A glutamate projecting from a helix, with an arginine as its next neighbor, marked this site on a bacterial LexA repressor DNA-binding domain-containing protein. The binder was an antibody Fv. All structures and outcomes here are computational predictions, and none has been measured experimentally.

Target sequence: MNLSAAQNDALKWLRERGGDGCFDNNGIVLAGGETAPIMRATWNALRDLGLIEFYNPRPDRKGRGRIRIAQSQAAGV

Starting design: VH: EVQLVESGGGLVQPGGSLRLSCAASGFTISSGNMHWVRKAPGKGLEWVARIFISEGKTRYADSVKGRFTISADTSKNTAYLQMNSLRAEDTAVYYCSRLQWENNEWTSYWGQGTLVTVSS VL: DIQMTQSPSSLSASVGDRVTITCRASQDVDDEVAWYQEKPGKAPKLLIYSADTLKSGVPSRFSGSRSGTDFTLTISSLQPEDFATYYCQQMYSKVFTFGQGTKVEIK

Modelled complex:
């Protein structure tokens, strides 16, 4: 269960800002009034691992919505 | 249970200094956010400062920038607001607060506030 | 800084009235708006976050909505415990600006 440095950085960044955010118009994660220096592929990988969730997709944002730390995780069970 | 308790308020003369403390219990502040919000007599809420604790990243309202410093001491589970060059308009009740996504919703934790009075 | 222009500054209402409070952001803030209730001598209480999501334990008579940069808090049938001051707050920018507040008083 080894996360990449980028994956660990993304989780720490979002947790630092409370664990929830949104996607801006450019598809960049925004939380705590700041945009994340994290590539979309890193967020996608974390979602595929079940460590974060994308939710509340919005039609006016090309289906983008919000992002959050998953509340209950058994990563790679 | 999560609690925030402010302390360090009091009466101070203009140009003076005070340090406010926000002691946390029921969670560890090794990371995350902490905010200071104030309410002056007859006025509304004003956001003052925030820190992202593990990053040490800070932001301030223009009204206090250069005079106030937010910090945290993780070994004491406490955040601080150092207030220098105090003015009469800084008179307010000061709250610390923390925003946290938990149980699939935002929760805001607040202390009960500490009064700062800046008067000759 | 993003200004949150809140209106009205005060209003008088009777128990059972529908109350509407608005905030207008000076620029786009997405859905990063919260509403708080403040009573004398008590810390603010979060009612609504993400513009329209009701916090658990908050009565269903409270609701929030967004239209562009206009945000609305509605109390569908005012109760005696709802006489308080209400604030919006944006959390989109690096400086988390509050509206000026709306005091809801008994008529």
């Amino acid at each position: 269960m080894n996360l990449s440095a980028a994956q660990n950085d993304a989780l720490k960044w979002l947790r630092e800002r409370g664990g929830d955010g949104c996607f801006d118009n450019n598809g960049i994660v925004l939380a705590g009034g700041e945009t994340a220096p994290i590539m979309r592929a890193t967020w996608n990988a974390l979602r595929d691992l079940g460590l974060i969730e994308f939710y509340n997709p919005r039609p006016d944002r090309k289906g983008r919505g919000r992002i959050r730390i998953a509340q209950s995780q058994a990563a790679g069970v | 249970e999560v609690q925030l308790v402010e302390s360090g308020g009091g009466l101070v003369q203009p140009g003076g200094s005070l340090r406010l403390s926000c002691a946390a219990s029921g969670f560890t502040i090794s990371s995350g956010n902490m905010h200071w919000v104030r309410k002056a007599p007859g006025k509304g809420l004003e956001w003052v400062a925030r820190i992202f604790i593990s990053e040490g990243k800070t932001r301030y309202a223009d009204s206090v920038k250069g005079r106030f410093t937010i910090s945290a001491d993780t070994s004491k589970n406490t955040a601080y607001l150092q207030m220098n060059s105090l003015r009469a308009e800084d008179t307010a009740v000061y709250y610390c607060s923390r925003l946290q996504w938990e149980n699939n919703e935002w929760t805001s934790y607040w202390g009960q506030g500490t009064l700062v009075t800046v008067s000759s | 800084d993003i200004q949150m222009t809140q209106s009205p500054s005060s209003l008088s209402a009777s128990v059972g009235d529908r109350v509407t409070i608005t905030c207008r952001a000076s620029q786009d803030v997405d859905d990063e708006v919260a509403w708080y209730q403040e009573k004398p001598g008590k810390a603010p209480k979060l009612l609504i976050y993400s513009a329209d999501t009701l916090k658990s334990g908050v009565p269903s008579r409270f609701s929030g909505s967004r239209s562009g940069t206009d945000f609305t808090l509605t109390i569908s049938s005012l109760q005696p415990e709802d006489f308080a001051t209400y604030y919006c707050q944006q959390m989109y920018s690096k400086v988390f600006t509050f509206g000026q507040g709306t005091k809801v008083e008994i008529k």

Numbering runs sequentially along each chain, not by an antibody scheme. Binder residues are marked heavy or light, and all others belong to the target. At the start, the heavy chain faced helical E16 and R17 and the loops around G18 and E34, while light CDR-L1 faced R58, R61 and R66. Each mutant was built on the incumbent, the best design up to that point, and compared with it.

## Mutant 1: CDR-H1

Heavy S31G replaced a serine that grazed E16, and heavy N33F an asparagine whose backbone hydrogen-bonded to that of E16. With both changes, binding was expected to decrease.

Heavy G31 made no steady contact. Heavy F33 lay against R17, but the backbone bonds from heavy positions 32 and 33 to E16 disappeared. A bulky ring or a looser loop may have disturbed the fit against the helix.

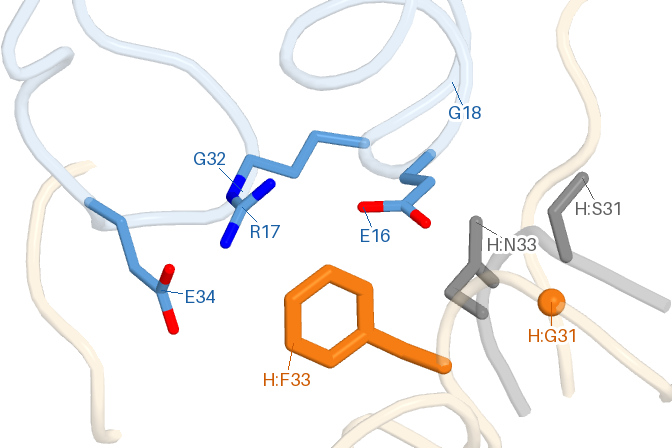
Heavy N33F and S31G near target E16, R17 and E34, with old side chains gray, new ones orange and target residues blue. These views use one predicted model apiece and draw its polar contacts as dashes; the text follows the consensus of the predictions, so the two can differ.

## Mutant 2: CDR-H1, H2 and L1

Heavy N33Y and I53P changed residues whose backbones bonded to E16, while light D28N removed a salt-bridge partner of R61. The prediction was much weaker binding.

No reliable pose emerged, so new contacts could not be read. Proline lacks a backbone NH, and tyrosine again put bulk at heavy 33, but neither could be singled out.

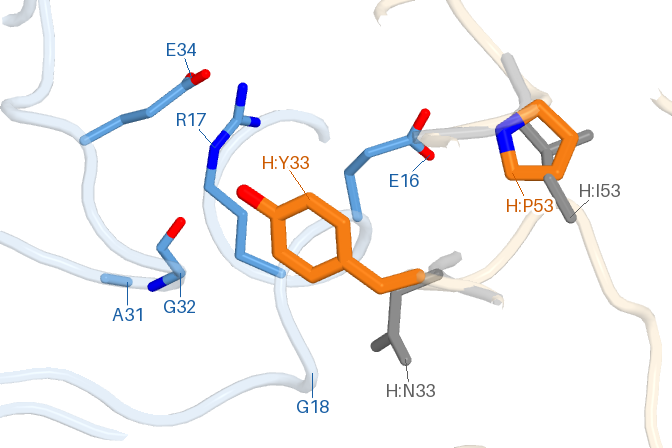
Heavy N33Y and I53P laid onto the earlier design's pose, near target E16, R17 and E34.

## Mutant 3: CDR-L2 and L3

Light T53N changed a residue with no steady target contact, and light M91Q one bonded backbone to backbone with G33. Predicted binding went up, and both changes entered the incumbent.

Light N53 still had no lasting partner, and light Q91 kept the backbone bond. Elsewhere, heavy N104 gained a hydrogen bond to R68, and light K94 a backbone bond to G33. The contacts at the changed positions did not explain the gain.

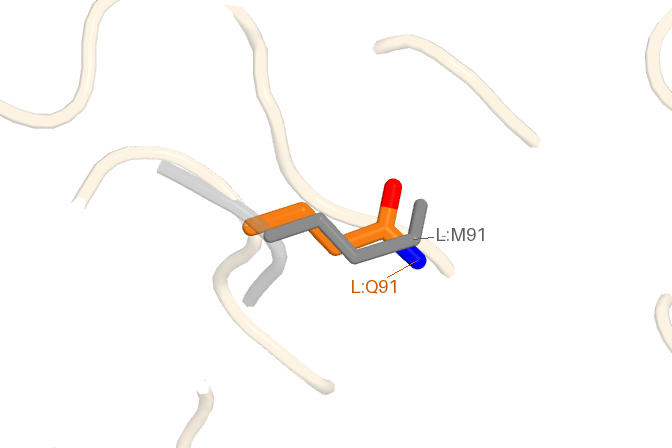
Light M91Q, with no target residue near enough to be drawn.

## Mutant 4: CDR-H1 and H2

Heavy G32S changed a glycine whose backbone bonded to E16, and heavy R59K an arginine that brushed E34. This pair was predicted to bind worse.

Heavy S32 only skimmed E16, and heavy K59 had no steady contact. Heavy S54 and E55 also lost hydrogen bonds to E16, although heavy N33 gained one. Position 32 may have had little room for a side chain.

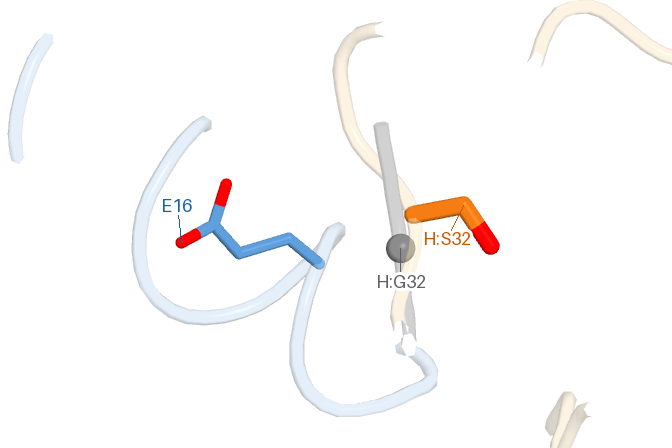
Heavy G32S beside target E16.

## Mutant 5: CDR-H2 and H3

Heavy F52Y altered a ring resting on target E16, R17, G32 and E34. Heavy W106R replaced a tryptophan that contacted G18 and D20 and hydrogen-bonded to the latter. Computationally, the mutant compared favorably and became the incumbent.

Heavy Y52 kept the ring contacts and added a hydrogen bond to the backbone of target G32. Heavy R106 bonded to the backbones of G18 and D20. Glycine-rich loops leave their backbone accessible, which probably suited both donors, though their contributions were not separated.

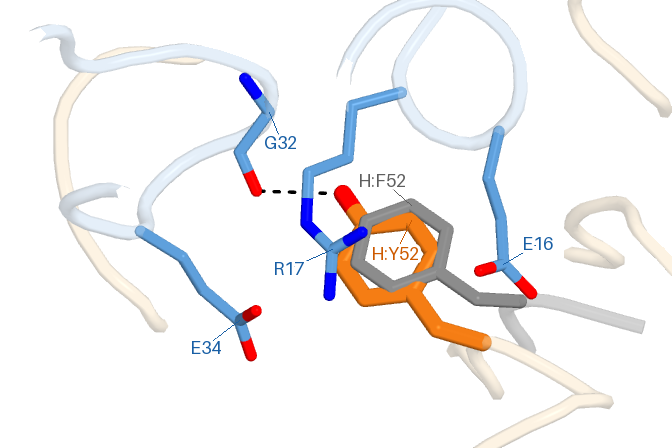
Heavy F52Y among target E16, R17, G32 and E34.

## Mutant 6: CDR-H2, H3 and L3

Heavy K57R changed a salt-bridge partner of E34, heavy R106E the donor to G18 and D20, and light F96N a ring lying on target G32. Together, they were expected to lower binding.

Heavy R57 preserved the salt bridge. Heavy E106 still touched G18 but lost the hydrogen bonds, and light N96 lost contact. A carboxylate cannot donate to backbone carbonyls and might be repelled by D20, so it was a plausible cause, as was the missing ring.

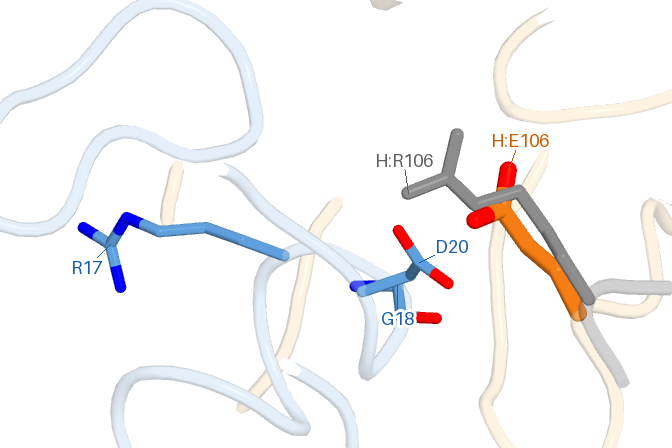
Heavy R106E near target R17, G18 and D20.

## Mutant 7: CDR-H1, H2 and L3

Heavy G32Y replaced the glycine now just touching E16, heavy E55M removed a salt bridge to R17, and light F96Y extended the ring on target G32. The modeled result was far weaker binding.

The complex could not be placed with confidence. Crowding at heavy 32 would agree with mutant 4, but the lost charge or added hydroxyl could also have mattered.

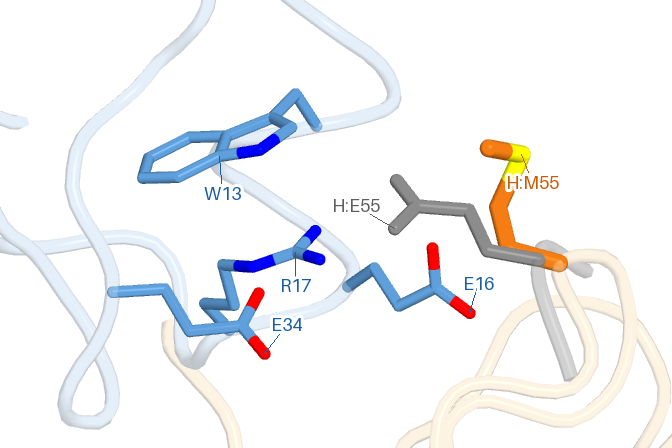
Heavy E55M laid onto the earlier design's pose, near target W13, E16, R17 and E34.

## Mutant 8: CDR-L1

Light D30N and D31I neutralized two aspartates. Both formed salt bridges with R58 and R66, and light D30 also reached R61 and C22. Predicted binding went down.

Light N30 hydrogen-bonded to R66 and light I31 leaned against it, but their salt bridges were gone. Removing both charges probably left this arginine cluster poorly matched.

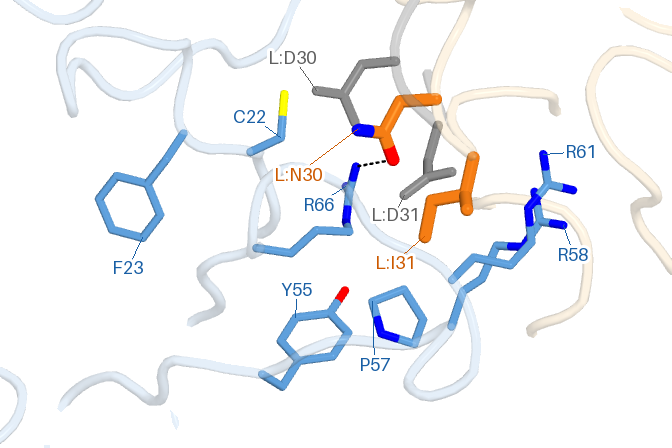
Light D30N and D31I near target C22, R58, R61 and R66.

## Mutant 9: CDR-H1, H2 and L3

Heavy S31R enlarged a serine at the edge of K12 and E16. Heavy Y52F removed the hydroxyl bonded to target G32, and light F96Q replaced the ring on that same glycine. The mutant was predicted to bind worse.

Heavy R31 touched K12, and light Q96 bonded to the backbone of target G32. Heavy F52 lost both its hydrogen bond and its contact with E16. The new glutamine bond apparently did not make up for the missing hydroxyl and ring.

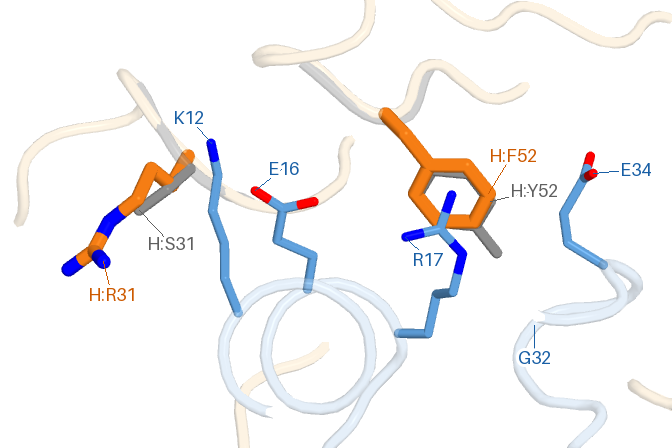
Heavy Y52F and S31R near target K12, E16, R17, G32 and E34.

## Mutant 10: CDR-L1 and L3

Light D30E lengthened the acid serving R58, R61 and R66, while light S93W enlarged a serine that skimmed G33. Computationally, this mutant compared unfavorably.

Light W93 spread over L30, E34 and T35, yet light E30 kept a salt bridge only to R61. Aspartate's shorter reach may have placed the charge better, though the tryptophan could also have shifted the fit.

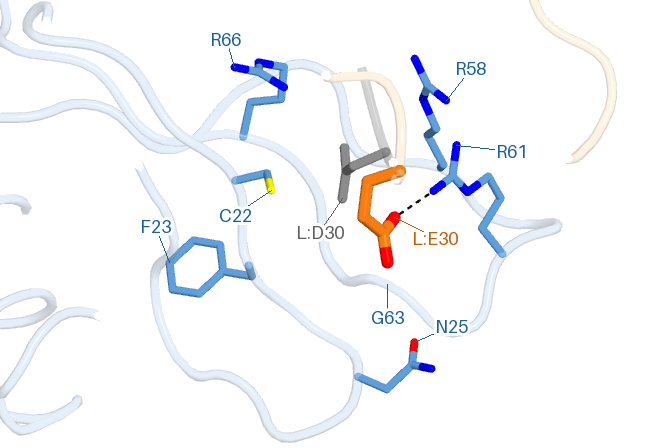
Light D30E near target C22, R58, R61 and R66.

## Mutant 11: CDR-H2 and L3

Heavy Y52E replaced the ring covering target E16, R17, G32 and E34, and light Y92W enlarged one resting on L30. Binding was expected to fall sharply.

Light W92 kept L30 and added C22. Heavy E52 formed a salt bridge with R17 but gave up the packing and the backbone bond. Trading a broad ring for an acid between E16 and E34 was the likelier cause.

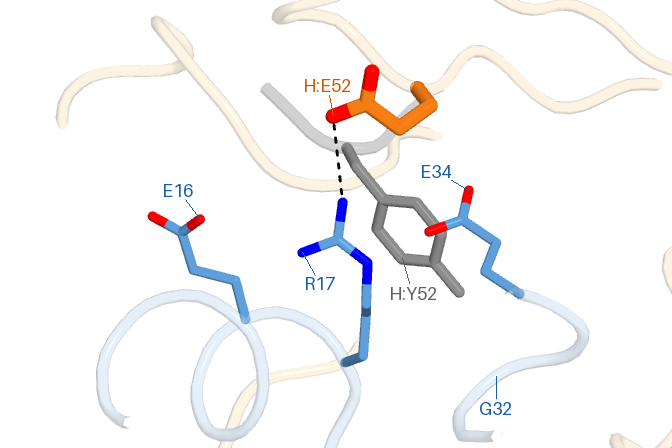
Heavy Y52E among target E16, R17, G32 and E34.

## Mutant 12: CDR-H1 and L1

Heavy G32A added a methyl at the fringe of E16, and light D28Q removed a salt bridge to R61. The models pointed to weaker binding.

Neither new residue held a steady contact, and heavy Y52 lost its packing against target G32. The result fitted a preference for glycine at heavy 32, but the lost charge could equally have explained it.

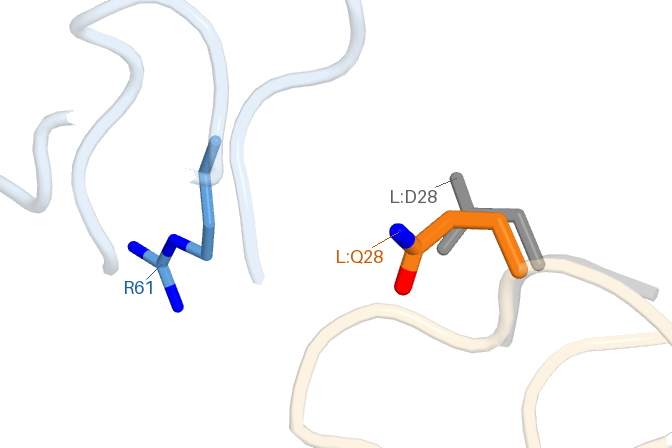
Light D28Q beside target R61.

## Mutant 13: CDR-H1 and H2

Heavy S31Y put a ring where serine had brushed K12 and E16, and heavy Y52F again removed the hydroxyl bonded to target G32. Predicted binding was down.

Heavy Y31 lay against K12 and E16, while heavy F52 retained only R17 and E34. The agreement with mutant 9 suggested that the hydroxyl mattered, although both mutants also enlarged heavy 31.

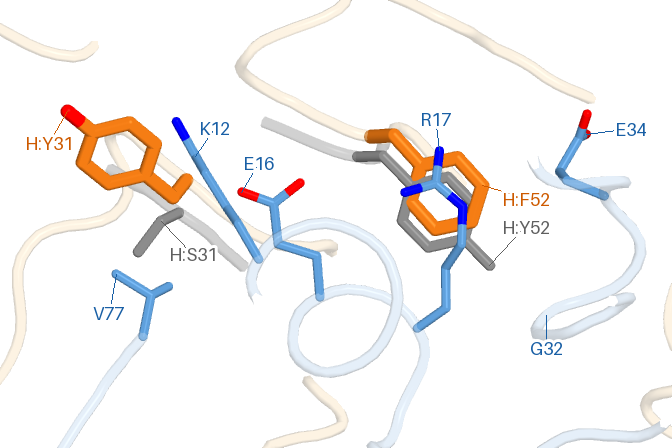
Heavy Y52F and S31Y near target K12, E16, R17, G32 and E34.

## Mutant 14: CDR-H1, H2 and L1

Heavy S31D changed the serine beside K12 and E16. Heavy E55D shortened an acid that paired with R17 but sat close to E16 and E34. Light D31Y replaced a salt-bridge partner of R58 and R66. This combination was predicted to bind better, and all three changes joined the incumbent.

Heavy D31 touched K12 and E16, despite sharing the latter's charge. Heavy D55 kept the R17 bridge without crowding the glutamates, probably easing repulsion. Light Y31 lay across P57, R58 and R66, while light D30 stayed paired with both arginines but lost R61. Aromatic rings pack well on proline and arginine, which may have offset the lost charge. No change was tested alone.

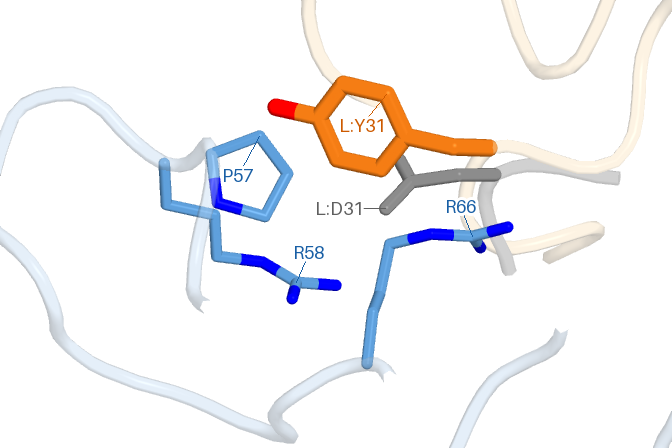
Light D31Y against target P57, R58 and R66.

## Mutant 15: CDR-L1 and L3

Light Y31I replaced the ring spanning P57, R58 and R66, and light F96L the ring on target G32. The computed outcome was far weaker binding.

Light I31 reached only R66, light L96 had no steady contact, and light S50 lost a hydrogen bond to D20. Branched aliphatic side chains seemingly could not cover the same surfaces as flat rings.

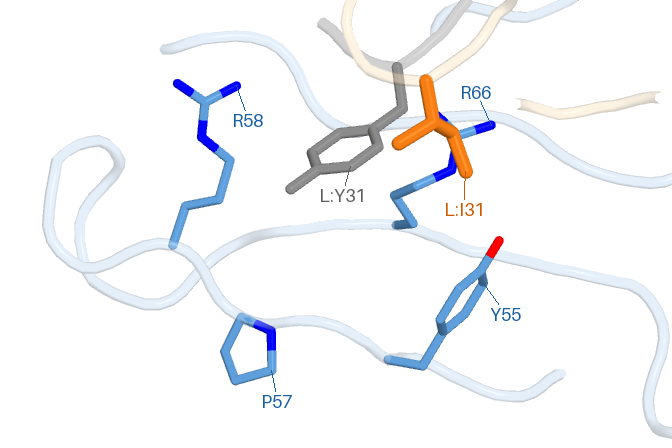
Light Y31I near target Y55, P57, R58 and R66.

## What the predictions favor

The best design overall was mutant 14, carrying heavy S31D, F52Y, E55D and W106R with light D31Y, T53N and M91Q. It had a confidently modeled interface and was predicted to bind far better than the start.

Final design: VH: EVQLVESGGGLVQPGGSLRLSCAASGFTISDGNMHWVRKAPGKGLEWVARIYISDGKTRYADSVKGRFTISADTSKNTAYLQMNSLRAEDTAVYYCSRLQWENNERTSYWGQGTLVTVSS VL: DIQMTQSPSSLSASVGDRVTITCRASQDVDYEVAWYQEKPGKAPKLLIYSADNLKSGVPSRFSGSRSGTDFTLTISSLQPEDFATYYCQQQYSKVFTFGQGTKVEIK

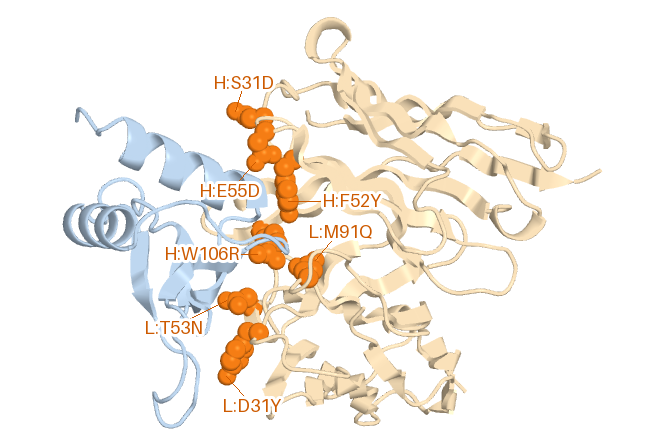
The final complex, with the target pale blue, the binder pale orange and side chains that differ from the start as orange spheres.

At the helix, the predictions favored keeping heavy G32, N33 and S54 as hydrogen-bond partners for E16, with a short acid at heavy 55 for R17. E34 was met by basic side chains at heavy 50, 57 and 59.

Over the glycine-rich loops, they favored rings and hydrogen-bond donors: heavy Y52 and light F96 on target G32, heavy W101 on G18 and G19, and heavy R106 on the backbones of G18 and D20. At R58 and R66, they favored a tyrosine at light 31 flanked by the acids light D30 and E32.

Since changes always came in groups, the warnings are inferences. The models argued against adding a side chain at heavy 32, a ring at heavy 33, or an acid at heavy 52 or 106. They also disfavored dropping the hydroxyl of heavy Y52, lengthening or neutralizing light D30, placing isoleucine at light 31, and replacing light F96.